# Fitting a nanobody to a DUF1285 domain

A phenylalanine sits among leucines on a helix of our target, a DUF1285 domain-containing protein from Alphaproteobacteria. A histidine and several arginines border this greasy patch, and our starting nanobody reaches across it. All structures and binding effects here are computed, not measured.

Target sequence: MTDLLSLAADLSAARDDAPLPVERWNPERCGAMDLVIRADGTWVHEGRPIARSALVRLFSRVLRRDEGGFVLVTPAEKLEIEVEDAPFLAVDVDRTEAGYAFRTNVGDVVTAGPDHPLTVRPSEAAGTEVAYVLVRGGLEARLSRAVWFRLLEEEAQTEEDGTVFVESGGTRFVLGRTT

Starting nanobody: QVQLQESGGGLVQAGGSLRLSCAASGNLSDYAIFGWYRQAPGKERELVASIFILGLTAYADSVKGRFTISRDNAKNTVYLQMNSLKPEDTAVYYCAAILLYDDDDDDDDDVEFEYWGQGTQVTVSS

Folding the sequences together gives this model.
Amino acid sequence: MTDLLSLAADLSAARDDAPLPVERWNPERCGAMDLVIRADGTWVHEGRPIARSALVRLFSRVLRRDEGGFVLVTPAEKLEIEVEDAPFLAVDVDRTEAGYAFRTNVGDVVTAGPDHPLTVRPSEAAGTEVAYVLVRGGLEARLSRAVWFRLLEEEAQTEEDGTVFVESGGTRFVLGRTT
Amino acid sequence: QVQLQESGGGLVQAGGSLRLSCAASGNLSDYAIFGWYRQAPGKERELVASIFILGLTAYADSVKGRFTISRDNAKNTVYLQMNSLKPEDTAVYYCAAILLYDDDDDDDDDVEFEYWGQGTQVTVSS
């Protein structure tokens, strides 16, 4: 589909089940865009937030992780952007039969498991350890504080050795340790 | 304020060419999407071409291969190059735009063109 208005209309219908083949696009025109994805999930263009969620979802469909950073890419152009921590924010989590399903600020839903690992690691932007879930194509969602605490308080299990974990998608994910 | 001003319309013989211009206020980087619409007498307004900030273009089937939308960031101008014109291309042509910036964070909105020029008449004689 090459119709920009059709693409925007698809996002208005809240469809997020058809990934675009961004990995295949290698346009001749390359540049940079003054766009920052903040750690809190806000998209800021030239110092101003993009408040229209439909446009944020549209841009998220053409986001790609390249060597050395992140780009927005189409068959026509590739523009380097800045991402403070992770490109997505997980804003909700639900328990399902398959495990823990995370929903992002841009409408992706993924269940933690072998294809969507949940990891905890130090974050420069946060100055502390932060949890992430892999969404697609090397793009991760940072867990919001609310999602993190819900996971820890309502779902996590603790082993005798102090290891805190959850099981999802048939896989065990370590969240941390008790003192 | 957003201001869009079309120019370049006129009378042309069938088979001829015409280039429409849309001068946009501010920087083109402030706009997510530009579109060219047309409205012929007694017909509904129709989108004929659009261009996305990341360079993607789209065209109505009736103009594919004949019309080309482009932009020139240095001139803050979007163009519609119209070749092989037909009498059925006769219409008022409008430039339209969607901004990147909006105070509305409503999650249910369609992406609709919000800003419109006054239009320029294109007449293609047989």

Numbering runs sequentially along each chain, without an antibody scheme. Initially, the nanobody's F52, I53 and L100 surround that phenylalanine, target F59, while its D102 and E114 form salt bridges with target R52. Every mutation is made in the nanobody, on the best design so far, called the template.

## 1. L56I

How does L56I change binding? It leaves predicted binding about as is. In CDR2, leucine touches target L4 and T74, while isoleucine keeps only T74. Nanobody L54 picks up target M33 and F59, which may compensate.

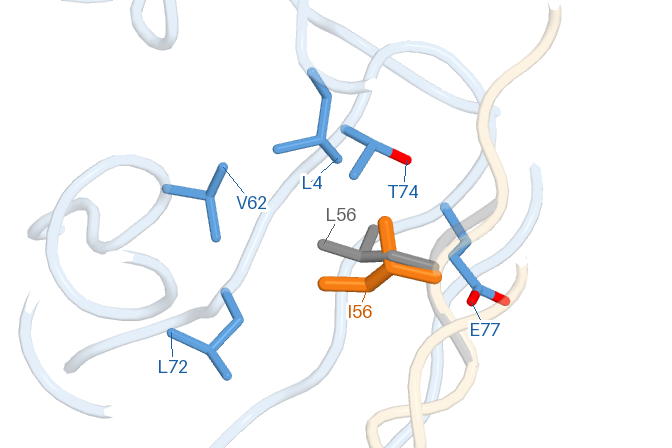
L56I near target L4 and T74, with the old binder laid onto the new pose; in close-ups, old side chains are gray, new ones orange and target residues blue. Each close-up shows one of several predicted models, with close polar atoms joined by dashes; the description keeps to bonds found in a majority of the models.

## 2. I51K+L56K

Does I51K+L56K improve recognition of the target? No, predicted recognition is far worse. No reliable pose emerges, so the new contacts are unknown. Nanobody I51 has no steady target contact and probably faces the nanobody's core, while L56 rests on target L4 and T74. Burying a charge at either position could be costly.

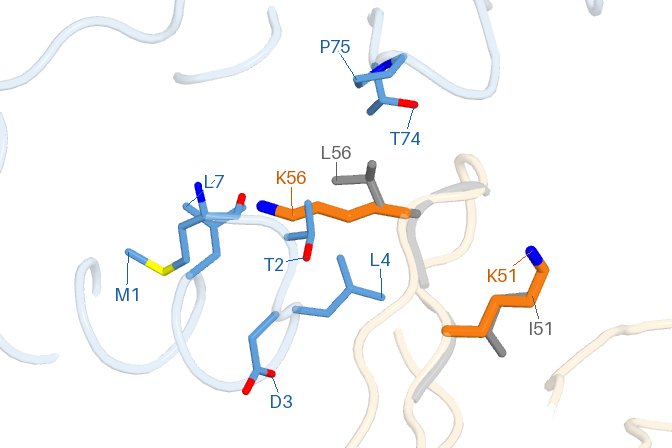
I51K+L56K laid onto the earlier design's pose, near target L4, L7 and T74.

## 3. D109M+D110R

Would D109M+D110R outcompete the template? Plausibly not; they look evenly matched in the model. In CDR3, methionine settles against target A54, which aspartate only grazes, but arginine gives up D110's hydrogen bond to target S12. Gain and loss may cancel.

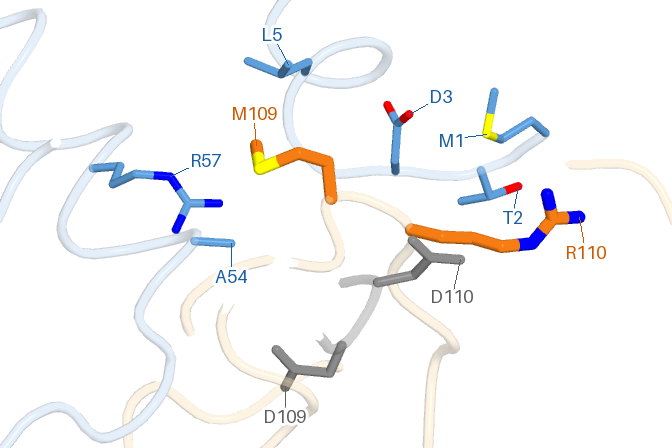
D109M+D110R near target A54 and R57, with the old binder laid onto the new pose.

## 4. S50L+A58P

Would S50L+A58P disrupt binding? No, predicted binding looks undisturbed. Leucine reaches target L4 and L7, where serine has no steady contact, and proline, like alanine, only skims that helix. The extra hydrophobic contact brings no evident benefit.

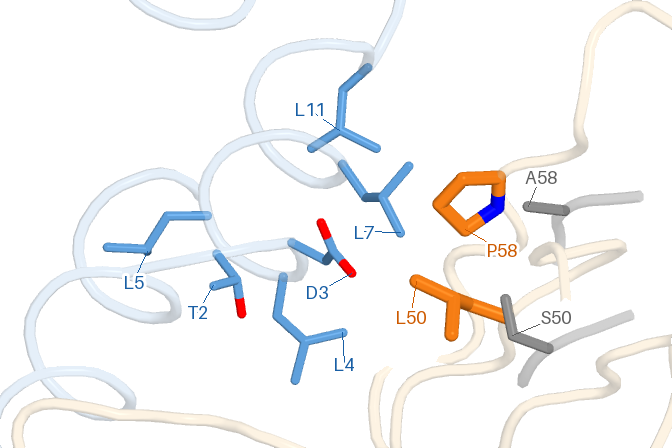
S50L+A58P beside target L4 and L7.

## 5. F52Y+E112M

What does F52Y+E112M do to binding? The prediction hardly moves. Tyrosine keeps the CDR2 contact with target L58 but loses F59. Position 112 in CDR3 stays peripheral, brushing target S12 instead of R52.

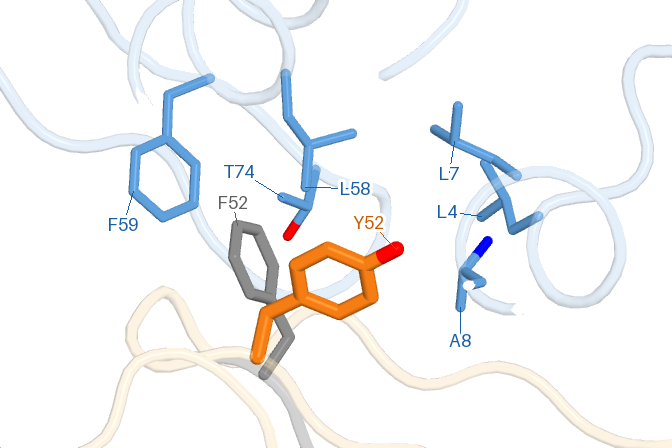
F52Y near target L58 and F59.

## 6. S29G+D30E

Does S29G+D30E confer better recognition? No, modelled recognition is essentially unaffected. The pose shifts, and CDR1 position 30 no longer holds a negative charge near target E46. Glycine, like serine, only grazes target H45. Easing that repulsion apparently buys little.

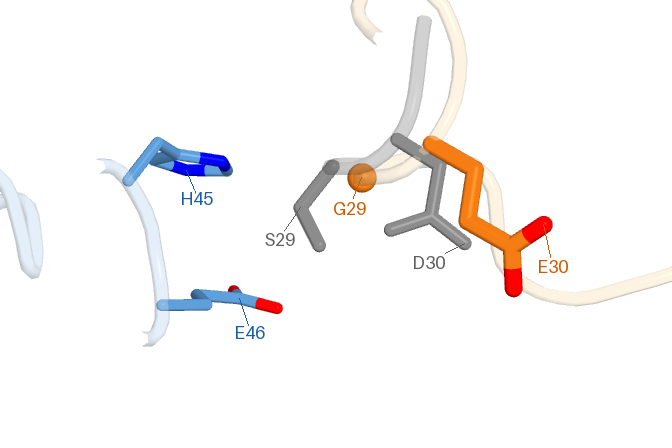
S29G+D30E near target H45 and E46.

## 7. I53V+L54D

Would I53V+L54D beat the template? Probably not; the prediction is roughly a tie. Valine moves from target F59 to H45. Position 54 leaves target L72, T74 and L79, and its aspartate hydrogen-bonds to target H45, close to the like-charged E46. In the shifted pose, nanobody L56 takes over target L79 and nanobody T57 supplies a backbone hydrogen bond to T74, perhaps covering the loss.

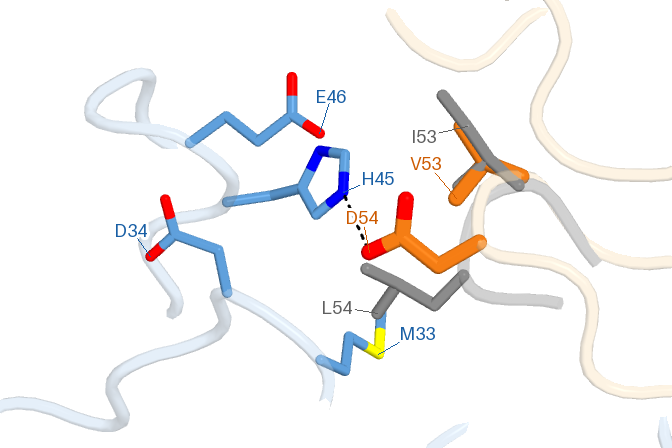
I53V+L54D near target M33, H45 and E46, with the old binder laid onto the new pose.

## 8. D30N+L100Q

Would D30N+L100Q weaken binding? No, computed binding holds about level. Asparagine removes the like-charge pairing with target E46. Glutamine loses leucine's packing on target H45 and F59, and nanobody Y101 loosens its hold on H45. As the pose shifts, nanobody L54 reaches target M33 and F59, possibly making up the difference.

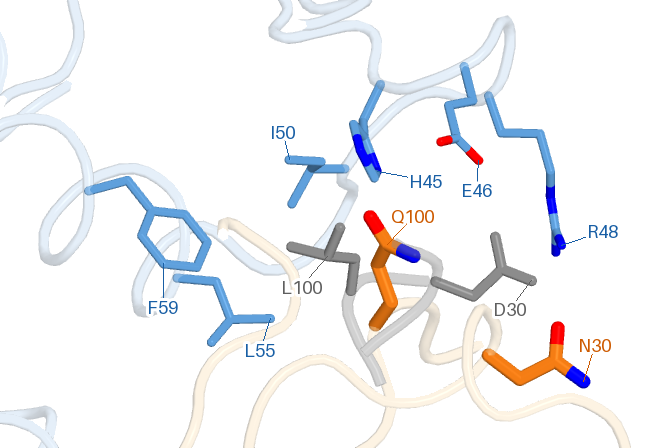
D30N+L100Q near target H45, E46 and F59.

## 9. D30K+A58Q

How does D30K+A58Q affect binding? Predicted binding stays much the same. The pose shifts, and lysine finds no steady partner, even in target E46. Glutamine, longer than alanine, lies against target L7 and hydrogen-bonds to target D10. An exposed hydrogen bond competes with water, which may limit its value.

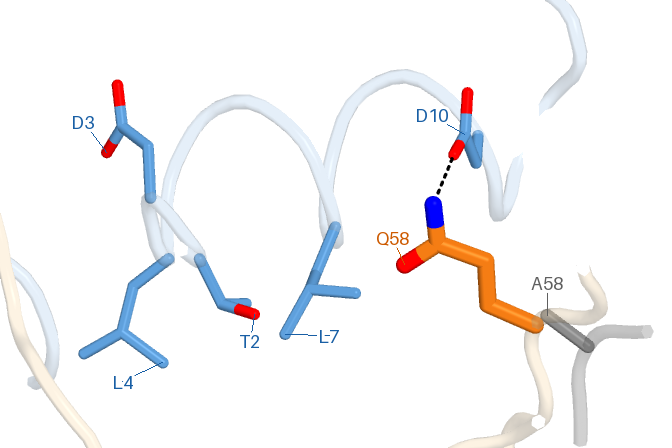
A58Q near target L7 and D10.

## 10. L100F

Does L100F improve recognition? Yes, predicted recognition improves. Phenylalanine keeps leucine's contacts with target H45 and F59 and adds M33 and I50, while nanobody L54 also reaches F59. The broader ring on CDR3 seems to fill this largely hydrophobic hollow more completely. L100F enters the template.

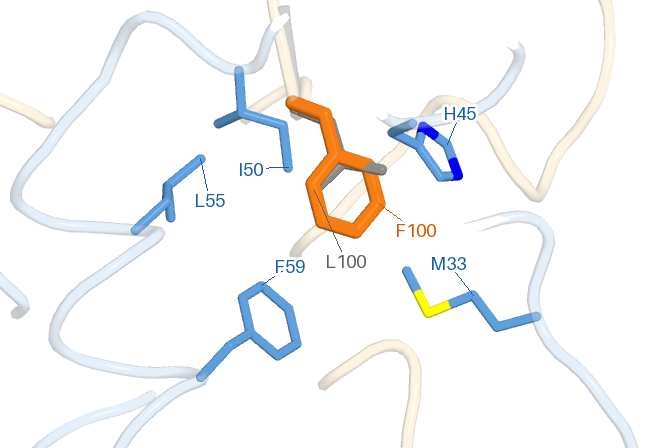
L100F among target M33, H45, I50 and F59.

## 11. L56Y+V111L

Would L56Y+V111L outcompete the template? Yes, the model suggests it would. Tyrosine keeps target T74 and trades L4 for L11 and P75. In CDR3, leucine keeps valine's contacts with target A54 and L55, leaves L11, and adds L4, R52 and L58. Nanobody E112 also gains a backbone hydrogen bond to target R52. Larger side chains plausibly cover more nonpolar surface, though neither mutation is tested alone. Both carry forward.

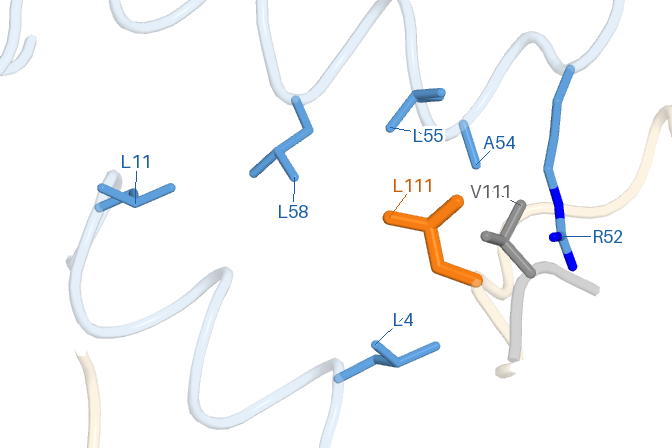
V111L among target L4, A54, L55 and L58.

## 12. I53V+I98E

Would I53V+I98E disrupt binding? Yes, predicted binding suffers. Valine keeps target F59 and adds M33, and glutamate forms a salt bridge with target R52. However, nanobody F100 loses target M33, and nanobody L111 loses R52. The original I98 in CDR3 lies near target L4 and L55, so a charge there may cost more than the bridge repays. I53V's presence in the neutral design 7 supports that suspicion without proving it.

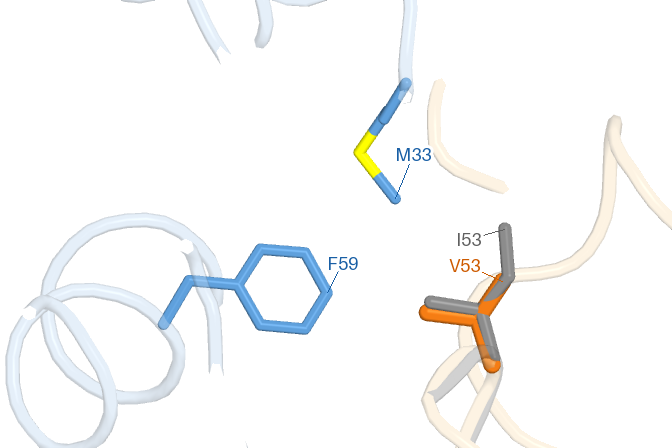
I53V beside target M33 and F59.

## 13. F100L+E114D

What effect does F100L+E114D have on binding? Very little, by prediction. Leucine retains target H45, I50 and F59 but loses M33 and L55. The shorter aspartate preserves the salt bridge to target R52. The contacts don't explain why undoing L100F costs so little here, but the ring's advantage may depend on context.

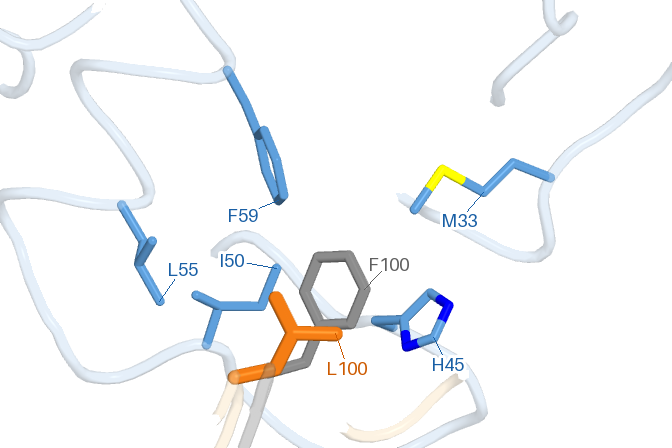
F100L among target M33, H45, I50, L55 and F59.

## 14. I33T+D106Y

Does I33T+D106Y sharpen recognition? No, modelled recognition worsens. In CDR1, threonine meets target L4, whereas isoleucine skims L55 and L58. In CDR3, tyrosine finds no steady contact, whereas aspartate hovers near target R52. Such light contacts leave the decline unexplained, though a hydroxyl among leucines or a lost charge near arginine could contribute.

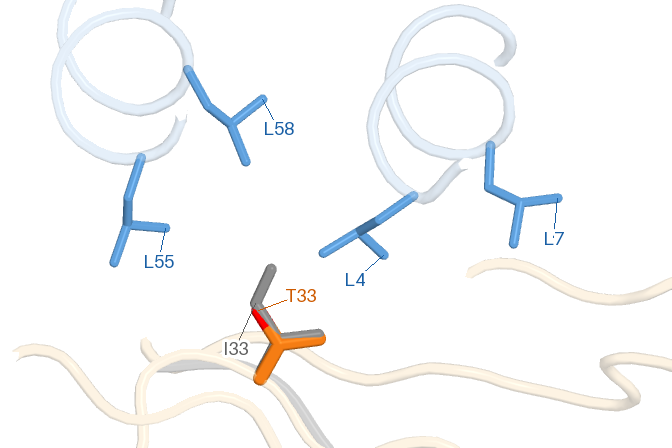
I33T near target L4, L55 and L58.

## 15. D107Y+E114N

Would D107Y+E114N win out over the template? Likely not; their predictions are about even. Position 107 has no steady target contact before or after. Asparagine gives up the salt bridge with target R52, so that bridge from the end of CDR3 appears dispensable.

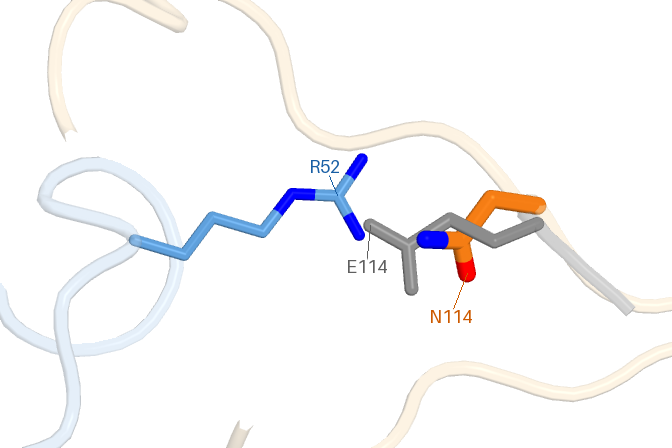
E114N near target R52.

## 16. Y56Q+D109K

Would Y56Q+D109K impair binding? No, it is expected to hold steady. Glutamine covers the same target L11, T74 and P75 as tyrosine, suggesting that a ring is optional here. Lysine loses aspartate's salt bridge to target R57 with no apparent penalty.

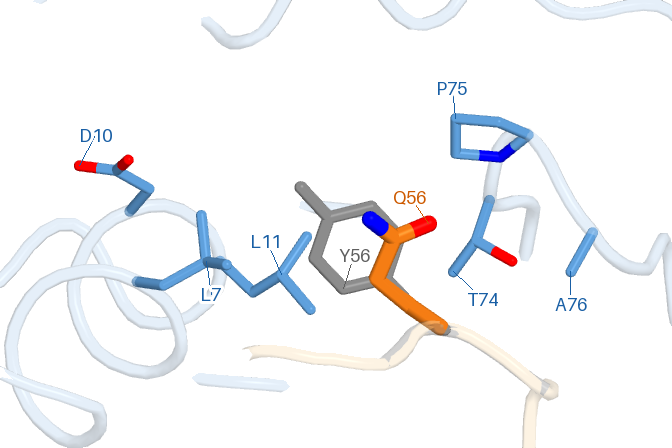
Y56Q beside target L11, T74 and P75.

## 17. F52I+Y101H

How does F52I+Y101H change binding? It boosts predicted binding. Isoleucine keeps target F59 but gives up L11, L58 and T74. Histidine keeps tyrosine's contact with target R48, adds I50, and hydrogen-bonds to both the backbone and side chain of target H45. Nanobody L54 regains target F59, and nanobody I98 settles on L55. Smaller side chains may let the loops seat more snugly, though the credit cannot be divided. Both mutations stay.

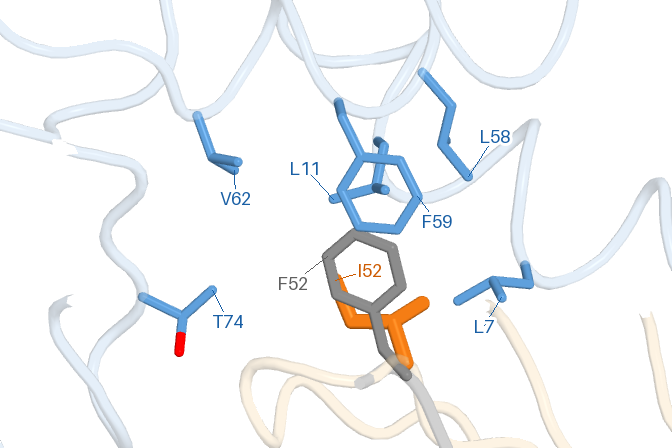
F52I near target L11, L58, F59 and T74.

## What this target wants

The best design overall carries F52I+L56Y+L100F+Y101H+V111L. It is predicted to bind far better than the starting nanobody, with a confidently modelled interface.

Final nanobody: QVQLQESGGGLVQAGGSLRLSCAASGNLSDYAIFGWYRQAPGKERELVASIIILGYTAYADSVKGRFTISRDNAKNTVYLQMNSLKPEDTAVYYCAAILFHDDDDDDDDDLEFEYWGQGTQVTVSS

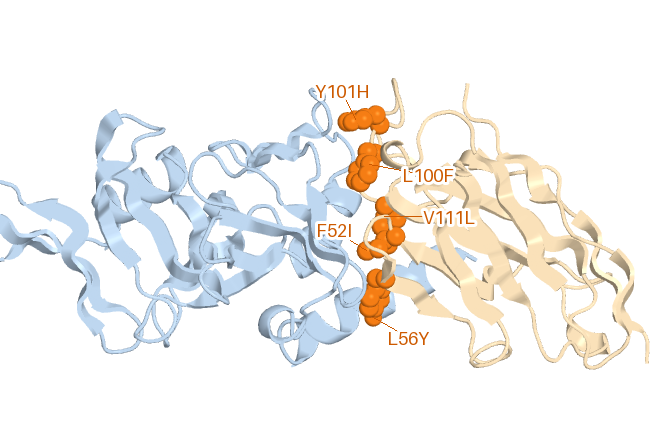
The final complex, with the target pale blue, the nanobody pale orange and side chains that differ from the start as orange spheres.

The predictions favor a hydrophobic center. Nanobody I52, I53, L54 and F100 converge on target F59, with L54 also covering target L72, T74 and L79. Nanobody I98 and L111 lie against target L4 and L55. Phenylalanine at 100 is the only gain shown by a single mutation, although leucine can serve in some contexts.

At the rim, the predictions favor a hydrogen-bonding ring at 101, histidine in the best design, facing target H45. Position 56 accepts tyrosine or glutamine against target T74 and P75. Nanobody D102 keeps its salt bridge to target R52 but is never varied, while the bridges from 109 and 114 look expendable and charge changes at 30 achieve little.

The combinations to avoid, by prediction, are I51K+L56K above all, then I53V+I98E and I33T+D106Y. Each puts a charged or polar side chain where a hydrophobic one sits, which suggests keeping nanobody positions 33, 51 and 98 nonpolar.